# Mutating a minibinder against an Archaeoglobi cupin

The target was a cupin domain-containing protein from Archaeoglobi. Its binding site was a largely hydrophobic face of beta strands, bordered by loops.

Target sequence: MRLESLKWEDRGVYRVAKGFELSNDCFTQIVEVKPKKEVKKHYHEKQTEIFVILGGEAIMGIGDKVYSAKTGDVFICRPKERHWVKNYGNEPFRILVFKYNYAENDIFWEE

Starting minibinder, 75 residues: QKEQEELLREILTAFIEIAKSLKKEFGLDSDDEDAKVLQELIKEFQKIQDGGEDISPETLIYGQQKIVDVIERNQ

This is the structural model for those sequences.
């Protein structure tokens, strides 16, 4: 499959495509953080996220740690764990996001 | 179709990597029952990927259930 043929929803600094949905609270998404953009620090009260890096490189913060994230890396973001992404590159930073225990309105921005 | 097949294959690959990372994250010894569950998942999914077999939704449902079970037991 060519990823450009996915049904992307543009959310400004990143775009999202639907992945595989297994239930209302457990599913996957493909996320691309645009070149030179960042996703500000935020957390979830209930949701766990697992990030599998599919392409590109970025700097990611998860809790107290900062990572140079690249293709093949896997990160786990537990409930209440603050996280952010900065894509300093010229290519999209592509992530498969596994979401577990998803709840509506469960995102809290800290900037 | 072809687009959907590539997406399922990327998800299968991601599930393999998730399983490997959970073993490490939870510090599971090789004789831990959850480590055995994850290793079997890796082995089965690697076979599907290496063999180029079609990926069914049931396969991904199985993988998801095992991943969730391990997360819930080890938090």
């Amino acid at each position: 499959m060519r990823l450009e043929s996915l049904k992307w929803e543009d959310r400004g600094v990143y775009r999202v495509a639907k992945g595989f949905e297994l239930s209302n609270d457990c599913f996957t998404q493909i996320v691309e953080v645009k070149p030179k953009k960042e996703v500000k620090k935020h957390y979830h009260e209930k949701q766990t996220e697992i990030f599998v890096i599919l392409g590109g490189e970025a700097i990611m913060g998860i809790g107290d740690k900062v990572y140079s994230a690249k293709t093949g890396d896997v990160f786990i973001c537990r409930p209440k764990e603050r996280h952010w992404v900065k894509n300093y590159g010229n290519e999209p930073f592509r992530i498969l996001v596994f979401k577990y225990n998803y709840a509506e309105n469960d995102i809290f921005w800290e900037e | 179709q072809k687009e959907q097949e590539e997406l399922l294959r990327e998800i299968l690959t991601a599930f393999i990597e998730i399983a490997k990372s959970l073993k490490k994250e939870f510090g599971l010894d090789s004789d831990d029952e959850d480590a055995k569950v994850l290793q079997e998942l890796i082995k089965e999914f690697q076979k599907i990927q290496d063999g180029g077999e079609d990926i069914s939704p049931e396969t991904l449902i199985y993988g998801q259930q095992k991943i969730v079970d391990v997360i819930e037991r080890n938090q």

All structures and binding outcomes described here were predicted by computer, and none came from an experiment.

In the starting model, binder helix 1 laid L7, L8, I11, A14, F15 and I18 across a surface that included target F20, I30, V52 and F98, while its E25 formed a salt bridge with target R78. Helix 3 ran alongside, from target F20 to Y100. Each mutant was made from the current lead, the best design so far, and compared with it.

## Q65K

Q65K came out behind the starting design in the prediction. Binder Q65, on helix 3, had no steady contact with the target, and the lysine mutant could not be placed with confidence. The mutation added a positive charge, but the contacts did not explain the setback.

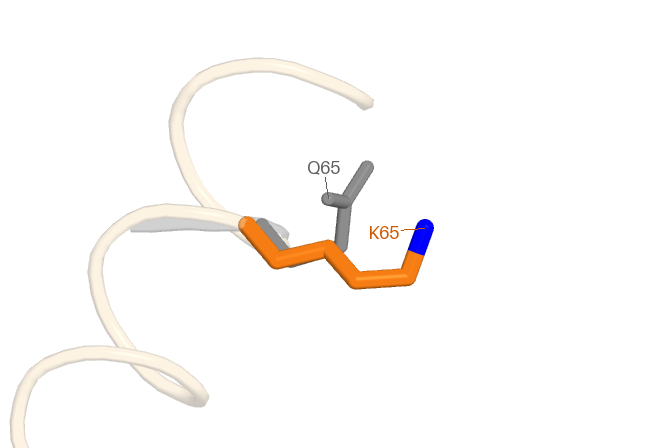
Q65K, with the old side chain gray and the new one orange; target residues, blue in close-ups, are too distant to be drawn here. Throughout, dashed lines are the polar contacts of just the one model drawn; the description keeps to bonds found in a majority of the models.

## L22F/E72M

The double mutant L22F/E72M also fell behind. Binder L22 had rested against target I76, and binder E72 had packed against target Y100 and hydrogen-bonded to it. The mutant had no reliable pose. Phenylalanine is bulkier than leucine, and methionine is a poor substitute for glutamate as a hydrogen-bond acceptor, so either mutation could have been responsible.

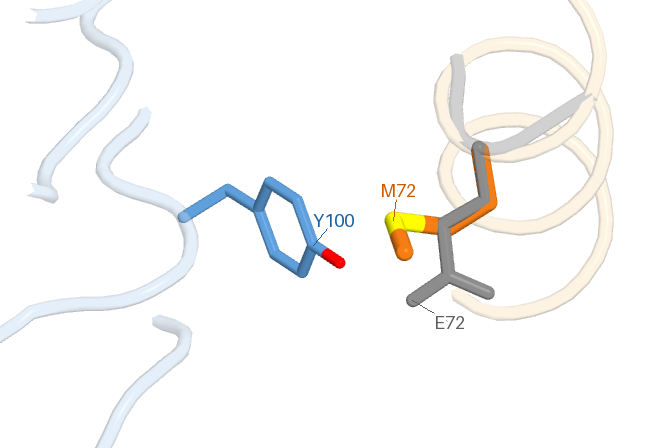
E72M beside target Y100, with the mutant laid onto the earlier design's pose.

## F26L

With F26L, the design finished behind the current lead. Binder F26, on helix 1, had only grazed target R78, yet replacing it left the binding mode uncertain. The ring may have supported the binder's own fold, since so light a contact explained little.

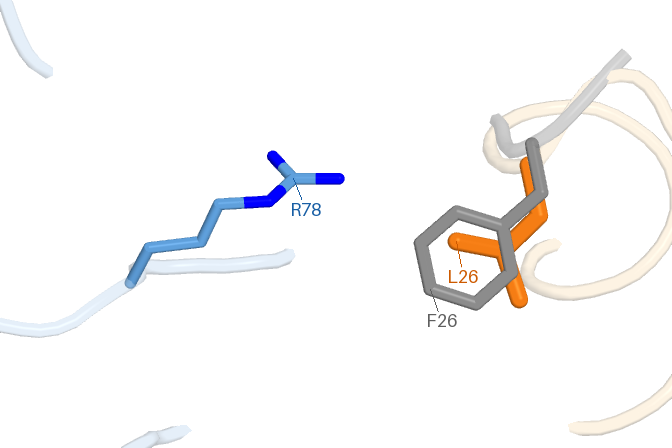
F26L shown with target R78.

## P57G

The prediction put P57G behind. Binder P57, on helix 3, had made only glancing contact with target F20, and no dependable pose emerged for the mutant. Proline restricts the backbone whereas glycine frees it, so the mutation may have loosened this part of the helix.

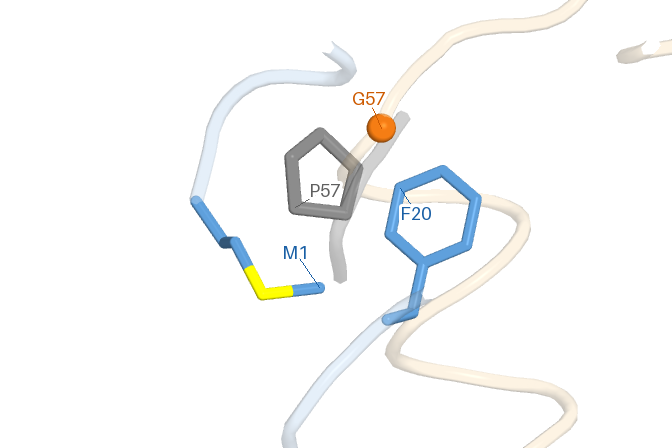
P57G shown with target M1 and F20.

## L7A

L7A came out behind the current lead. Binder L7 had nestled against target M1, G19 and I30, whereas the alanine mutant lacked a convincing placement. A methyl group was probably too short to cover the hydrophobic patch that leucine had reached.

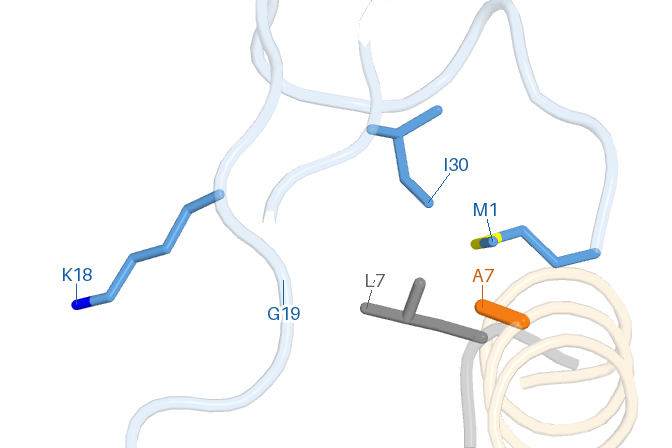
L7A laid onto the earlier design's pose, with target M1, K18, G19 and I30.

## E6R/Q64E

Together, E6R/Q64E landed behind, leaving the starting design as the current lead. Binder E6 had brushed target M1 and R2, while binder Q64 had lain against target L22, C26 and F98. The mutant's pose was unresolved. Arginine may have been repelled by target R2, or glutamate may have been costly to bury among nonpolar side chains; the pairing left both possibilities open.

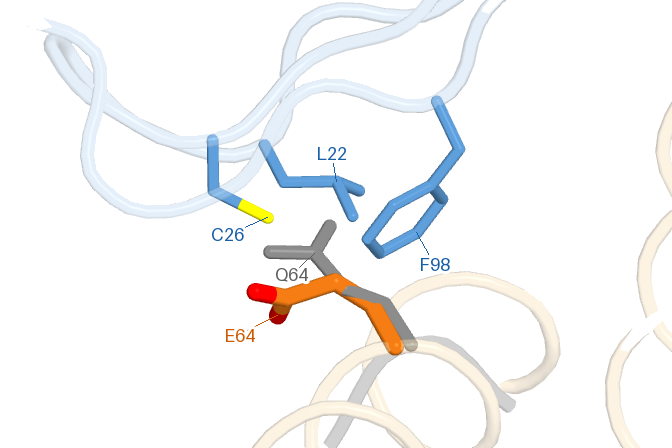
Q64E shown with target L22, C26 and F98.

## V68A

V68A came out ahead in the prediction and became the current lead. Like valine, the alanine on helix 3 touched target Y100, but the binder shifted its pose. Binder L7 traded target G19 for L3, binder A14 traded target L96 for F98, and binder F15 gained target F20, while binder Q64 lost target F98.

Alanine favors helices more than beta-branched valine does, and its smaller size may have let the binder settle differently against the tyrosine. One small mutation on helix 3 thus rearranged the modelled contacts of helix 1.

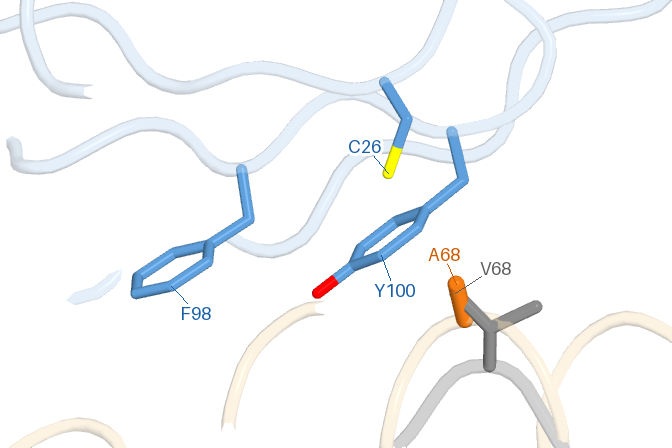
V68A shown with target C26, F98 and Y100.

## F15Y

Adding F15Y left the design behind the current lead. Binder F15 had contacted both target F20 and F98, but tyrosine kept only F98. Binder Q64 regained target F98 and lost a hydrogen bond to target Y100. A hydroxyl group needs a polar partner when buried, and this aromatic patch probably accommodated it poorly.

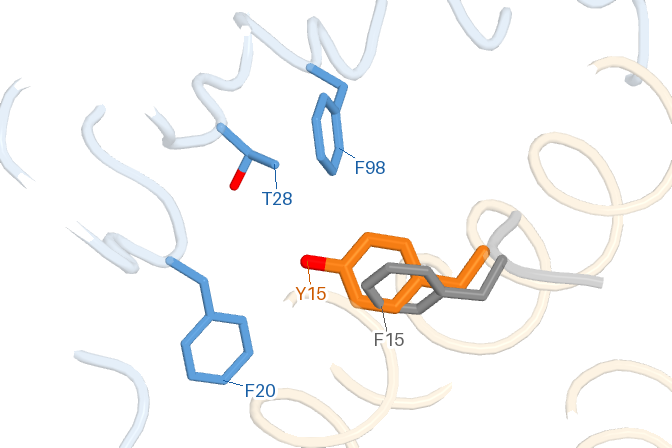
F15Y shown with target F20, T28 and F98.

## S21G/A68K

S21G/A68K ended up behind in the prediction. Binder S21 had sat against target V74 and binder A68 against target Y100, and the mutant could not be positioned reliably. Glycine may have weakened helix 1, and a long, charged lysine may have fitted badly where alanine had outperformed valine. Neither was tested alone.

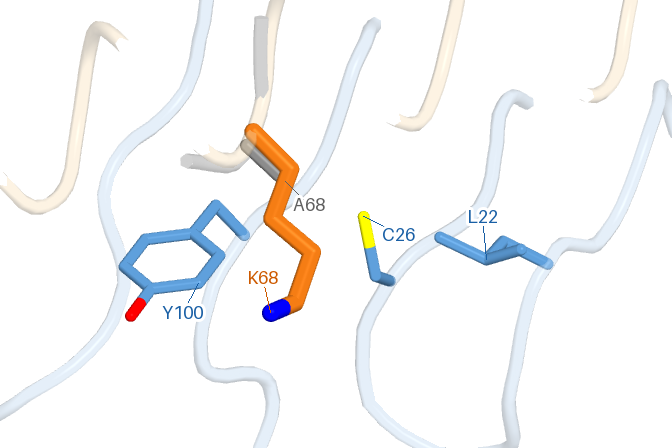
A68K shown with target L22, C26 and Y100.

## F15W/E25D

F15W/E25D fell far behind the current lead. Binder F15 had packed against target F20 and F98, while binder E25 had lain along target I76 and R78, forming a salt bridge with the arginine. No trustworthy pose remained. Both mutations preserved chemical character but changed reach: tryptophan may have been too large for the aromatic patch, and aspartate too short to reproduce glutamate's contacts.

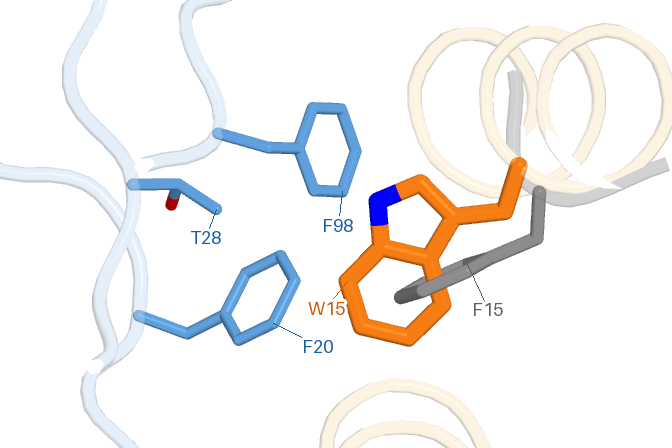
F15W laid onto the earlier design's pose, with target F20, T28 and F98.

## L60F/A68N

The prediction placed L60F/A68N far behind as well. Binder L60 had leaned on target F20 and binder A68 on target Y100; with both replaced, the placement became uncertain. Phenylalanine may have crowded the target's ring, while asparagine is larger, more polar and less suited to a helix than alanine. Their effects could not be separated.

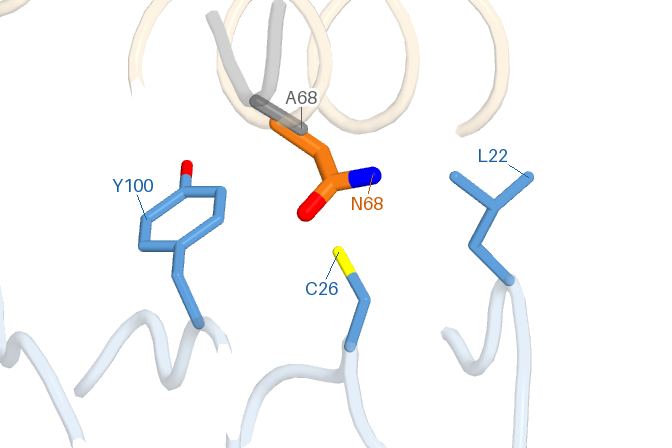
A68N shown with target L22, C26 and Y100.

## I61A

I61A came out far ahead in the prediction and joined V68A in the current lead. Binder I61 had by then only skimmed target L22, whereas the alanine packed against target F20. On helix 1, binder E10 gained target M1, and binder I11 gained target G19 and L96. In exchange, binder L7, A14 and F15 lost target L3, F98 and F20, respectively.

The isoleucine may have acted as a spacer, contributing little itself while keeping the helices from seating well. Unlike L7A, this mutation shortened a side chain that was hardly engaged with the target.

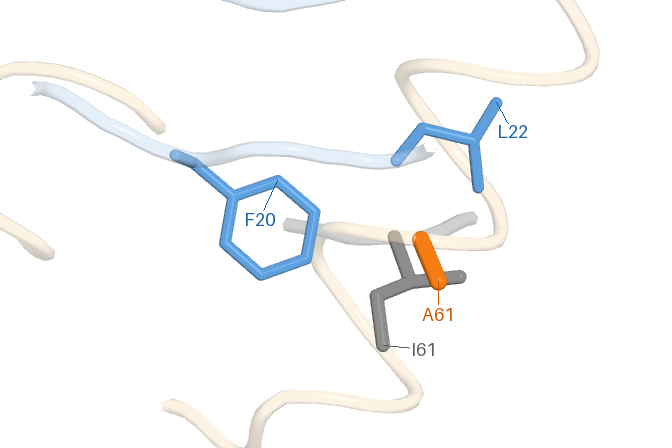
I61A shown with target F20 and L22.

## A35G/K66R

A35G/K66R moved ahead of the current lead, and both mutations were carried forward. Neither binder position, 35 on helix 2 or 66 on helix 3, touched the target consistently before or after. Elsewhere, binder I71 lost its contact with target F98. These contacts did not account for the gain, and neither mutation could be credited alone.

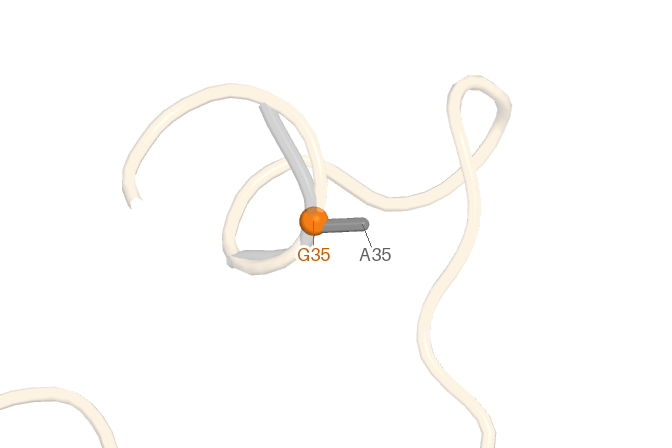
A35G, with no target residue near enough to be drawn.

## S21A/P57Q

With S21A/P57Q, the design dropped far behind. Binder A21 retained the serine's contact with target V74, and binder Q57 reached target L3, where proline had only brushed target F20. Binder Q64 also gained target F20, and binder I71 regained target F98.

Added contacts therefore did not guarantee better predicted binding. Both mutants that removed P57 did worse, consistent with a structural role for proline, but so did both that changed S21, and the cause here remained open.

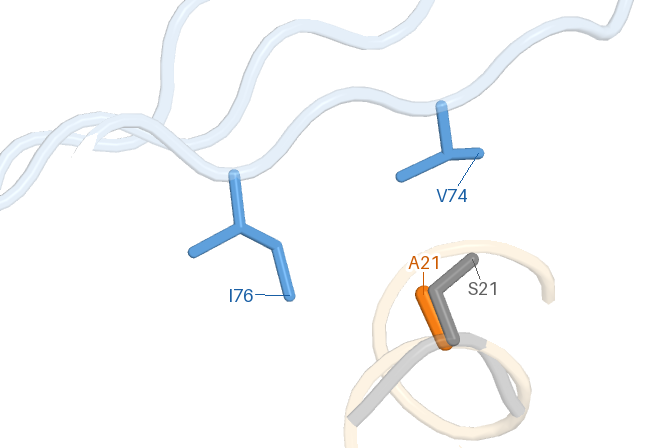
S21A shown with target V74 and I76.

## E10S/I11E

E10S/I11E finished far behind in the prediction. Binder E10 had packed against target M1 and L54, whereas serine merely grazed target L96. Binder I11 had covered target G19, F20 and L96. Its replacement kept the latter two, added target T28, and hydrogen-bonded to that threonine and to the backbone of target F20.

Those bonds may not have repaid the cost of stripping water from a charged group in hydrophobic surroundings. The packing lost at binder position 10 could also have contributed.

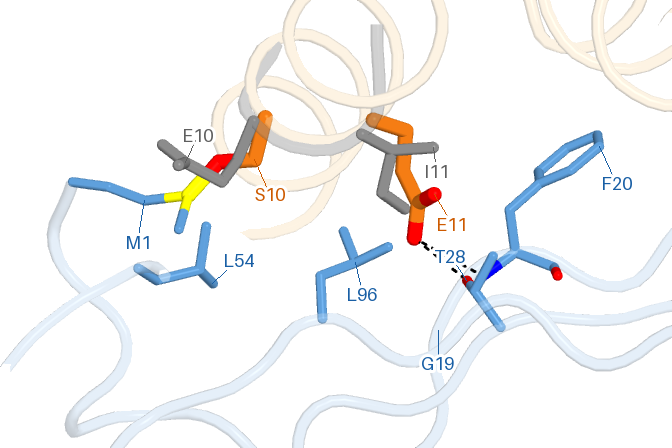
I11E and E10S shown with target M1, G19, F20, T28, L54 and L96.

## L7M

L7M came out far behind the current lead. Binder L7 had rested on target I30, but methionine met target L3 instead, and the pose moved. Binder L8 also contacted target L3, and binder Q4 hydrogen-bonded to that target residue's backbone, while binder F15 regained target F20. Binder E3, E10 and I11 lost target S5, M1 and G19, respectively.

Flexible methionine seemed to draw the start of helix 1 into a less favorable arrangement. Taken with L7A, this suggested that leucine's branched shape mattered in addition to its hydrophobicity.

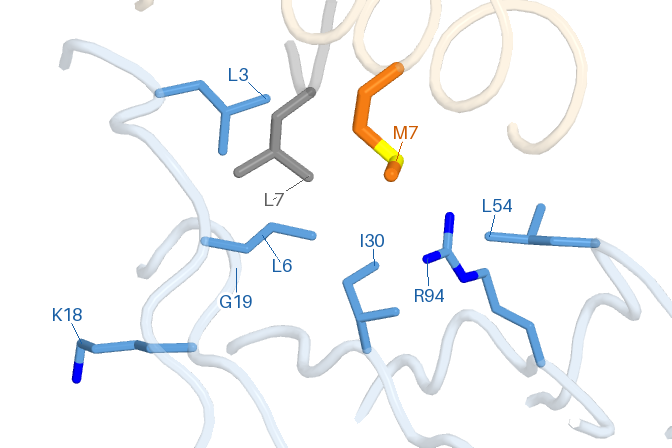
L7M shown with nearby target residues, including L3, G19 and I30.

## I71L

I71L came out about level in the prediction and was not kept. Binder I71 had contacted target T48 and Y100, and leucine preserved both while adding target I50. Binder L22 gained target I76, but binder E72 and Q75 lost their packing against target Y100 and P79, respectively. The gains and losses may have cancelled out.

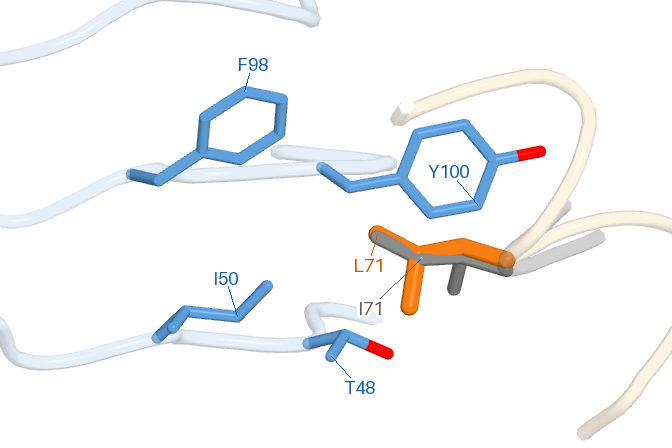
I71L shown with target T48, I50, F98 and Y100.

## The best design: A35G/I61A/K66R/V68A

The best design combined V68A, I61A and A35G/K66R, and came out far ahead of the starting minibinder in the prediction, with a confidently modelled interface.

Final sequence: QKEQEELLREILTAFIEIAKSLKKEFGLDSDDEDGKVLQELIKEFQKIQDGGEDISPETLAYGQQRIADVIERNQ

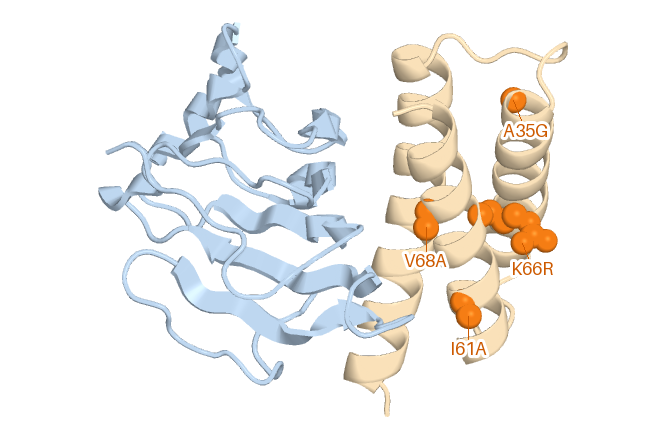
The whole final complex, with the target pale blue, the binder pale orange and the side chains that differ from the start as orange spheres.

## What the predictions favored

The predictions favored a hydrophobic stripe on binder helix 1: leucine at 7 against target I30, isoleucine at 11 against target G19, F20 and L96, and phenylalanine at 15 against target T28 and F98, with binder A14 and I18 covering target V52. At the edges, binder E6 and E25 formed salt bridges with target R2 and R78.

On helix 3, they favored alanine at 61 and 68, facing the rings of target F20 and Y100. Binder L60 and I67 supplied larger nonpolar surfaces, and position 71 accepted isoleucine or leucine. Binder Q64, E72 and the nearby loop residue Q75 hydrogen-bonded to the target's C26 backbone, Y100 and T48, respectively.

The predictions argued against alanine or methionine at binder position 7 and tyrosine at 15, and against F26L, P57G and Q65K, although those positions had scarcely touched the target when tested. Less certainly, because the evidence came from double mutants, they disfavored a charge at 11 or 64, tryptophan at 15, and larger polar side chains at 68.